Design notes on a minibinder against a Bacteroidota cupin

The target was a cupin from Bacteroidota, a member of a family named for its barrel-like fold of beta strands; the sequence used may be one domain of a longer protein.

Target sequence: MIIKDILDQLTLSDRPVARVIRSSPQFKTLIIALKAGMVWPNHKATLPTILIVTEGSVVYKKGDRQVQLNKHDDYQIPVDIIHSLKAEEDSICILIQG

The site combined a short helical stretch near the start of the target (Ile2, Ile3, Lys4, Leu7) with a broad face of strands. The strands offered greasy side chains (Ile50, Ile52, Ile92, Ile94, Ile96, Phe27) among polar or charged ones (Arg22, Thr29, Thr54, Glu55, His72, Asp74, Gln76). Loop residues Met1, Gln26, Pro48 and Gly98 lay at the edges.

The binder was a 73-residue minibinder that met this site with its first and third helices.

Starting design: MSEEEILEIEVLAAAASYLAAKAVTLEEKRRAVRRRANSPEGREEARIFEEVVPRYGRTLRRVARYFRERFRQ

A model of the two together, with the target as the first chain:
């Protein structure tokens, strides 16, 4: 019940929760969860990342560009580009990095 | 959120991870799930997997293709 544990942790948190659920030399899979209004602040991905929105909606921001991603959407986050994510709703995303 | 929705996310995450790890096609993963559906738990997983594929088919194929191409090199 990994998702339930993440959501329980999110209930008590003032910031997004991230949990690595699978890891190997070739890739990682993470679950991230955010309450509406929470922001994953600006950072760079060091590996190519596929973001999958499974619940809610988030806005991907790169510089002045914004891309809204809704449930069932995916997005490929490029390496070494500064970006942030803002949750418009309570959201759960899967990230595949590798 | 409901237990069904939680299970859907967990099944999706497992499917995406499997495709990334094994560098196989979505169809190959689908067949593997069907072969393991010989217990109540396996049948429930297979049922949920079949519900996920139509919703995330493009995404899962993209994951599979990306990792197949990466591992070729």

In the starting model, the first helix of the binder placed Ile6, Ile9 and Leu12 against the target's isoleucines, while Glu10 hydrogen-bonded to the backbone of target Ile2 and Ile3. Further along, Ser17, Ala20 and Ala21 met Phe27. The third helix set Tyr56, Thr59, Arg62 and Val63 over the strands and reached Gly98 through Tyr66 and Arg70. Every gain, loss and tie reported here, like every structure, was calculated by computer and not measured at the bench.

The first design carried the replacement Tyr66Phe, in the third helix of the binder. It came out behind the starting design in the prediction. Tyr66 had touched target Gly98 and hydrogen-bonded to its backbone. Phe66 still touched Gly98 and also met Pro48, but the hydrogen bond was gone. The likely reason is that phenylalanine, lacking tyrosine's hydroxyl, could not replace that polar contact. The starting design stayed the current lead.

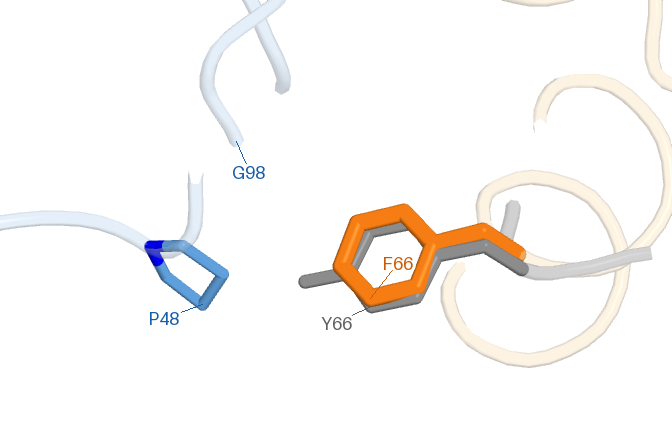
Tyr66Phe in close-up, with the old side chain in gray, the new one in orange and target residues Pro48 and Gly98 in blue. Dashes in these pictures mark polar contacts in a single prediction; some don't hold up in repeat predictions, and the text doesn't count them.

Next came Glu45Leu, near the beginning of the third helix. This design came out ahead in the prediction and became the current lead. Neither the glutamate nor the leucine had a steady contact with the target, so the interface does not explain the gain.

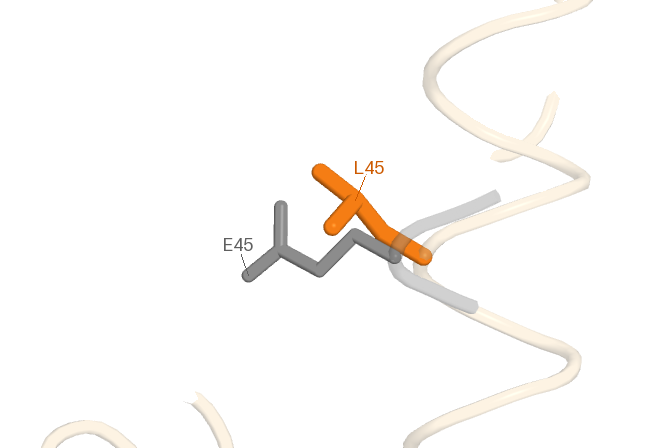
Glu45Leu in close-up, with no target residue close enough to be drawn.

Four replacements were then made together: Met1Tyr + Leu12Ile + Tyr56Val + Tyr66Gly. The prediction put this design far behind, and the current lead was kept. In the lead, binder Met1 touched Glu55 and Ile92, Leu12 touched Ile94, Tyr56 lay against Ile52, Thr54 and His72, and Tyr66 held Gly98. The model of the variant was too uncertain to show what replaced those contacts. Losing two aromatic side chains from the third helix may have hurt, but the four changes cannot be separated.

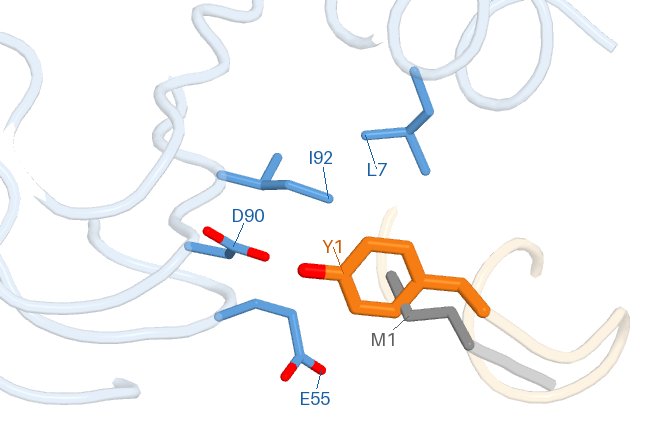
Met1Tyr in close-up, with target residues Leu7, Glu55, Asp90 and Ile92.

Met1Phe was tried alone, at the start of the binder. It too came out far behind in the prediction, leaving the lead unchanged. The methionine had touched target Glu55 and Ile92; the phenylalanine kept both and added Leu7 and Asp90. More contact accompanied a much poorer result, and the contacts do not say why.

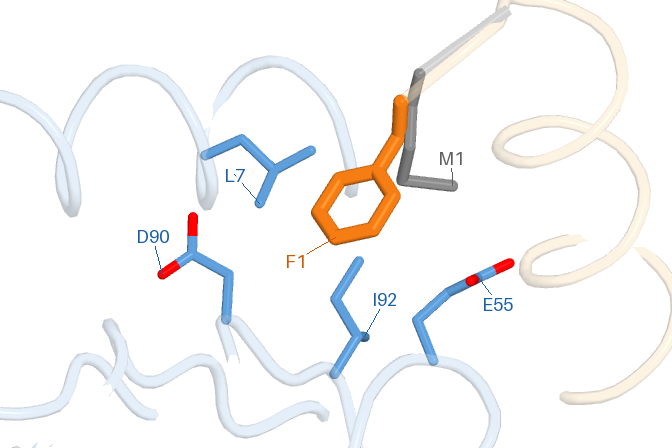
Met1Phe in close-up, with target residues Leu7, Glu55, Asp90 and Ile92.

The replacement Glu10Arg reversed a charge in the first helix. In the prediction the design fell far behind, so it was not carried forward. Glu10 had hydrogen-bonded to the backbone of target Ile2 and Ile3 while touching target Met1 and Ile3. Arg10 kept only the contact with Ile3. Loss of the hydrogen bonds with the change from negative to positive charge probably accounts for at least part of the drop.

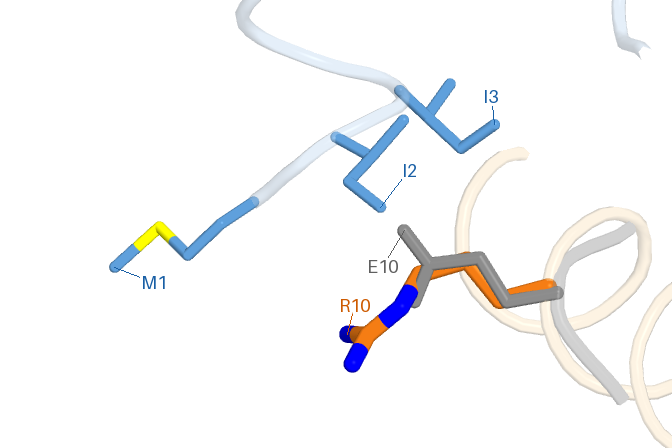
Glu10Arg in close-up, with target residues Met1, Ile2 and Ile3.

Val63Ser changed a residue in the middle of the third helix. The design came out far behind in the prediction, and the lead stood. Val63 had rested against Ile50 and Ile96, two greasy residues on the target's strands. No reliable placement was found for the serine, but a smaller, polar side chain would be expected to suit those isoleucines less well.

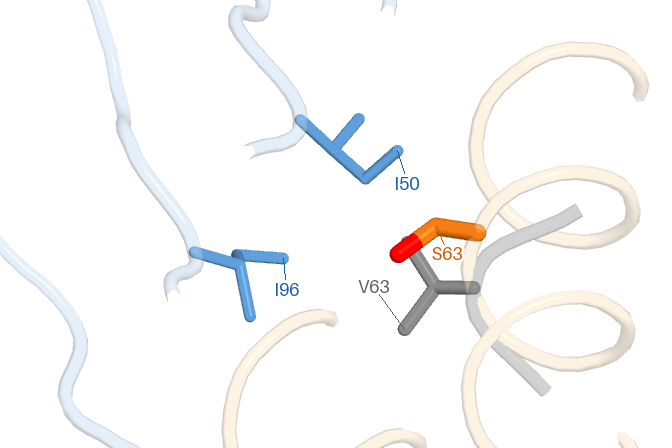
Val63Ser in close-up, with target residues Ile50 and Ile96.

Position 10 was revisited with Glu10Pro. Again the prediction placed the design far behind, with no change of lead. The glutamate's contacts were those described for the arginine trial, including the hydrogen bonds to the backbone of Ile2 and Ile3. The variant's own pose was not dependable. Proline's side chain has no polar group with which to restore those bonds, which may explain the loss, although proline also fits poorly inside a helix.

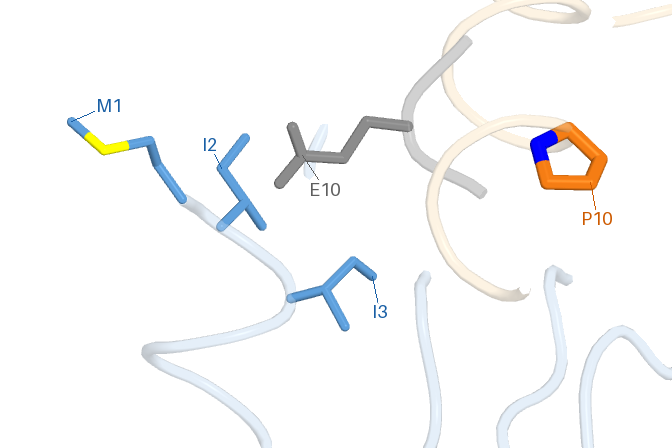
Glu10Pro in close-up, laid onto the earlier design's pose, with target residues Met1, Ile2 and Ile3.

Ser17Tyr put a large aromatic residue in the first helix. It came out far behind in the prediction, and the current lead remained. Ser17 had touched Arg22 and Phe27 and hydrogen-bonded to Thr29. Tyr17 kept the two neighbors, added contacts with Lys28 and Thr29, and exchanged the Thr29 hydrogen bond for one to Ser24. Elsewhere, Ile6 gained Lys4, Ile9 gained Ile94 and Phe71 gained Phe27, but Tyr66 lost both its contact and its hydrogen bond with Gly98. The extra bulk may have disturbed the fit at that distant edge.

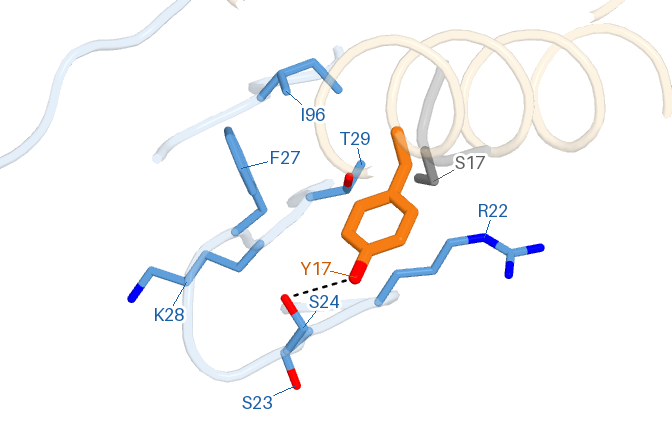
Ser17Tyr in close-up, with target residues Arg22, Ser23, Ser24, Phe27, Lys28, Thr29 and Ile96.

Arg55Lys exchanged one positively charged residue for another in the third helix. The prediction had it ahead, and it replaced the current lead. Both side chains lay against target His72. With the listed contact unchanged, the source of the gain is not visible.

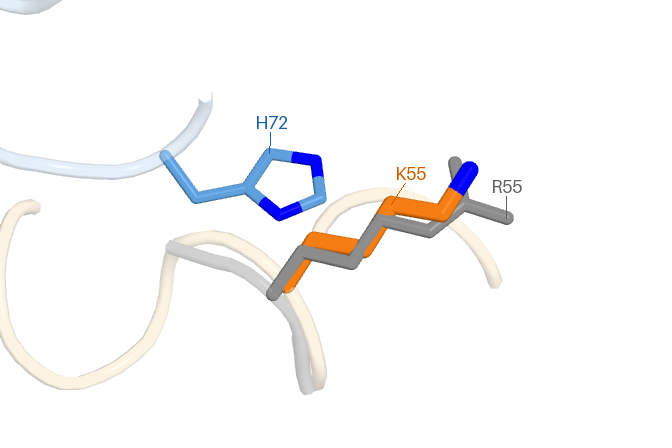
Arg55Lys in close-up, with target residue His72.

The neighboring residue was changed next, with Tyr56Asn. This design came out far behind in the prediction and was set aside. Tyr56 had covered Ile52, Thr54 and His72, whereas the asparagine had no trustworthy placement. Asparagine is smaller and has no aromatic ring, so it was probably a poor substitute over this mixed patch.

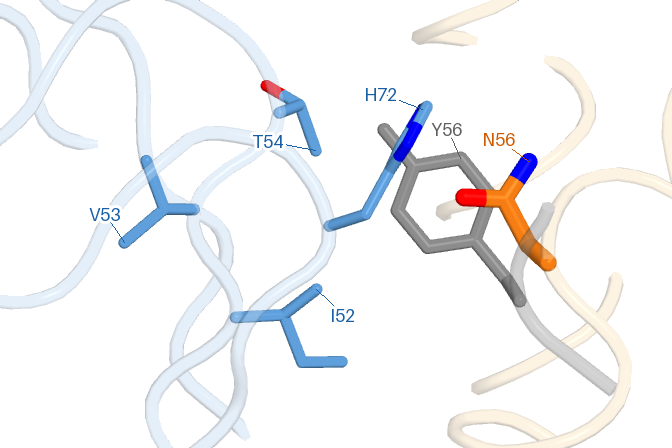
Tyr56Asn in close-up, with target residues Ile52, Val53, Thr54 and His72.

Another design combined Met1Phe + Ala16Phe + Ala21Val + Arg62Tyr. It, too, was far behind in the prediction, and the lead did not change. In the lead, Met1 met Glu55 and Ile92, Ala16 only grazed Ile96, Ala21 touched Phe27, and Arg62 formed a salt bridge with Asp74. The new contacts could not be read with confidence. Tyrosine cannot supply the positive charge of Arg62, a possible cost, but the result belongs to the whole set.

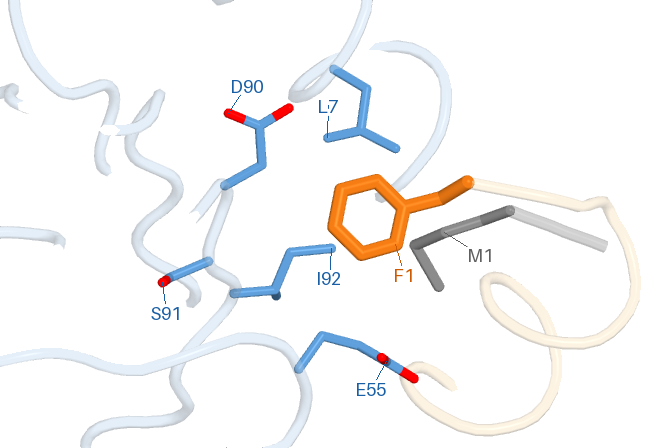
Met1Phe in close-up from the four-replacement design, with target residues Leu7, Glu55, Asp90, Ser91 and Ile92.

Ala20Gly was a small trim in the first helix. Even so, the design came out far behind in the prediction, and the lead held. Ala20 had sat against Phe27, and with glycine that contact all but vanished. Removing the alanine's methyl group probably left Phe27 less well covered.

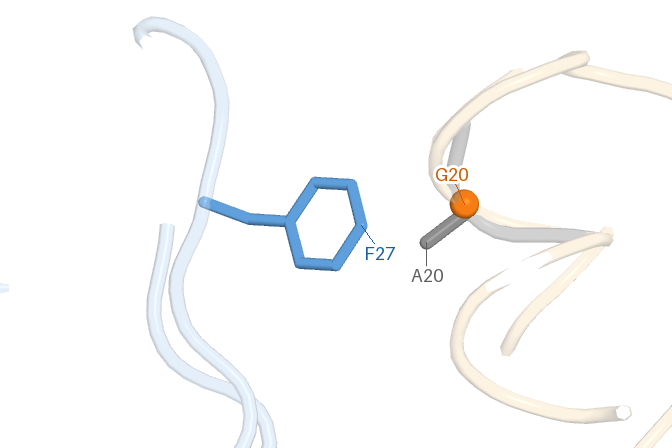
Ala20Gly in close-up, with target residue Phe27.

Lys55Glu reversed the charge at the position recently changed to lysine. Far behind in the prediction, it left the lead as it was. Lys55 had touched His72; the glutamate's placement was unclear. As arginine and lysine had both kept the His72 contact, a positive charge may suit this spot better than a negative one.

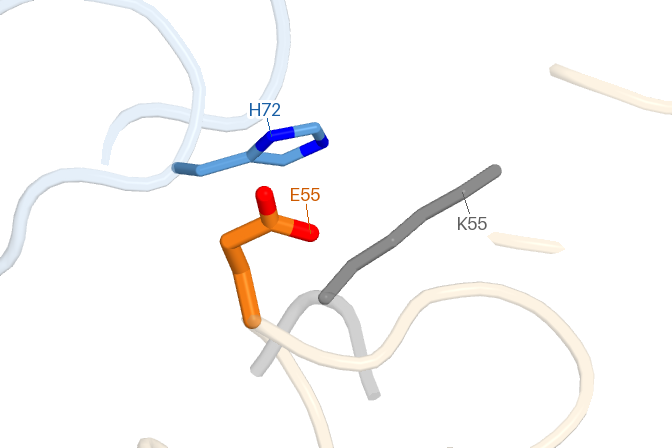
Lys55Glu in close-up, with target residue His72.

Ile9Glu + Ala16Ile + Ser17Arg + Tyr56Glu were introduced together. The design came out far behind in the prediction and was not adopted. Before the change, Ile9 lay against Ile3, Thr54 and Ile92; Ala16 scarcely reached Ile96; Ser17 touched Phe27 and hydrogen-bonded to Thr29; and Tyr56 covered Ile52, Thr54 and His72. No dependable set of new contacts emerged. Putting a charge in place of Ile9 beside two isoleucines was plausibly costly, though no single replacement can be held responsible.

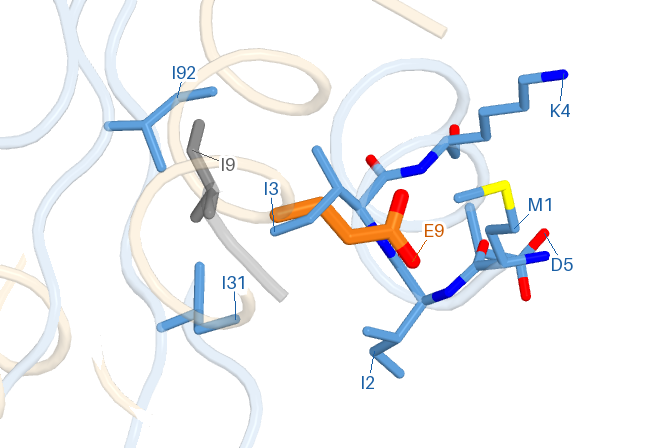
Ile9Glu in close-up, laid onto the earlier design's pose, with target residues Met1, Ile2, Ile3, Lys4, Asp5, Ile31 and Ile92.

Met1Phe was then repeated alone, now on a lead that carried Leu45 and Lys55. The prediction once more put it far behind, and the lead was retained. As before, phenylalanine kept Glu55 and Ile92 and added Leu7 and Asp90. The contacts still offered no explanation.

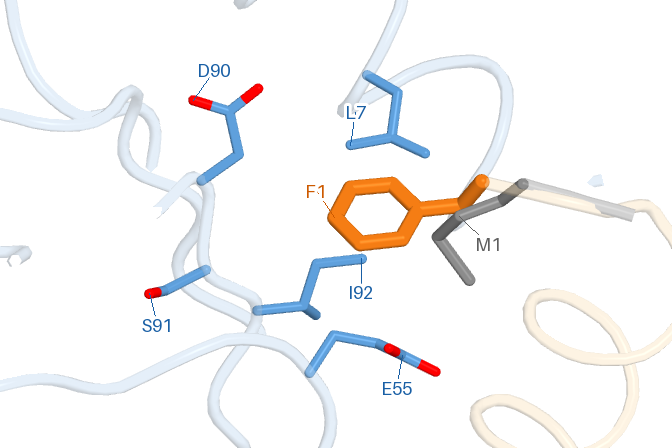
Met1Phe in close-up on the later lead, with target residues Leu7, Glu55, Asp90, Ser91 and Ile92.

Ala16Phe was also tested by itself. It came out far behind in the prediction, so alanine stayed. The alanine had scarcely met Ile96, while the phenylalanine reached Ile52, Ile94 and Ile96. At the same time, binder Phe67 lost its contact with Gly98. The large ring may have been too bulky for the surrounding fit despite its greasy neighbors.

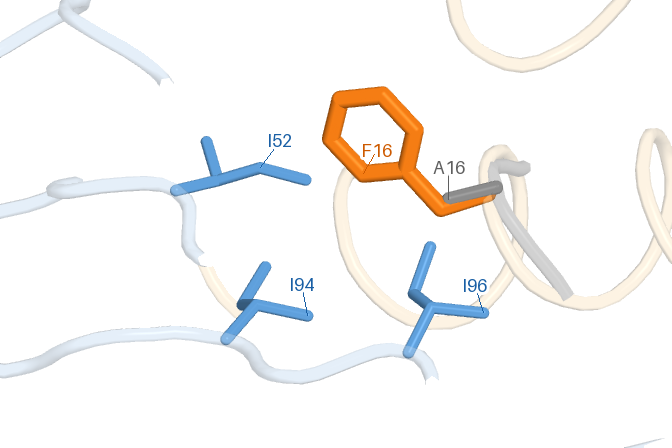
Ala16Phe in close-up, with target residues Ile52, Ile94 and Ile96.

Ile6Phe enlarged a greasy residue in the first helix. The design came out level with the lead in the prediction and was not carried forward. Ile6 had touched Ile3 and Lys4; Phe6 kept both and added target Met1 and Leu7. Both side chains are greasy, which may be why the exchange was tolerated, but the added contacts brought no clear benefit.

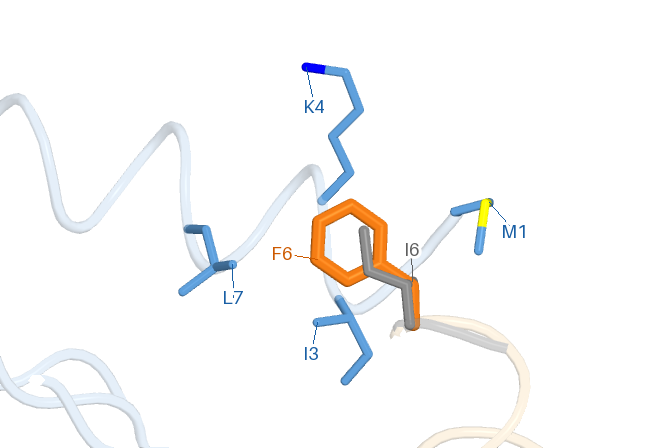
Ile6Phe in close-up, with target residues Met1, Ile3, Lys4 and Leu7.

Ala14Asp + Ala16Leu + Ala21Ser + Thr59Val formed the next design. It came out ahead in the prediction and became the current lead. Position 14 had no steady target contact before or after. Leu16 met Ile94 and Ile96, where alanine had scarcely reached Ile96, and Ser21 kept the contact with Phe27. Val59 stayed against Ile52 and Asp74 but gave up threonine's hydrogen bond to Asp74. Arg62 gained Ile50, while Ala13 lost Ile94 and Val63 lost Ile96. The greasy contact from Leu16 may have helped, but the gain belongs to the four replacements together.

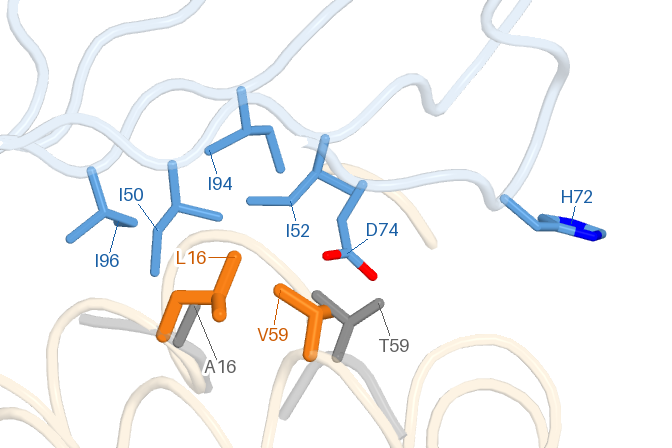
Thr59Val and Ala16Leu in close-up, with target residues Ile50, Ile52, His72, Asp74, Ile94 and Ile96.

That design was the overall best, far ahead of the starting design in the prediction. It carried Glu45Leu, Arg55Lys, Ala14Asp, Ala16Leu, Ala21Ser and Thr59Val.

Final design: MSEEEILEIEVLADALSYLASKAVTLEEKRRAVRRRANSPEGRELARIFEEVVPKYGRVLRRVARYFRERFRQ

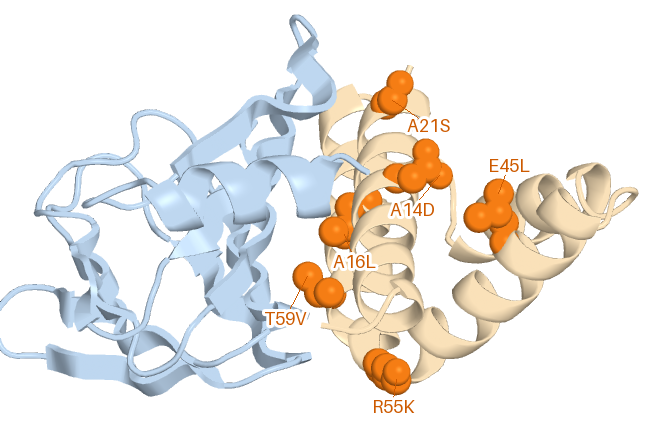
The whole final complex, with the target in pale blue, the binder in pale orange and the side chains that differ from the start as orange spheres.

For this target, the predictions favor a first helix that is greasy where it meets isoleucines. Ile9 and Leu12 fill that role, and position 6 accepted either isoleucine or phenylalanine. Position 16 did well with leucine as part of a group, whereas phenylalanine alone did badly. Glu10 should keep its hydrogen bonds to the backbone of target Ile2 and Ile3; neither arginine nor proline was a good substitute. Around Phe27, small residues are favored: Ala20 rather than glycine, and Ser17 rather than tyrosine. Met1 is best left alone, since phenylalanine failed twice there for reasons the contacts do not show.

On the third helix, the predictions favor Tyr56 over asparagine, a positive charge at position 55 beside His72, and greasy Val63 over serine. Tyr66 is preferred to phenylalanine, in keeping with its hydrogen bond to the Gly98 backbone. Arg62 offers a salt bridge to Asp74, though its replacement was tested only within a group. Val59 is acceptable in the final combination, but its own effect is unknown. The main things to avoid are reversed charges at positions 10 and 55, polar substitutions against the isoleucines, and the assumption that a larger side chain with more contacts must predict better binding.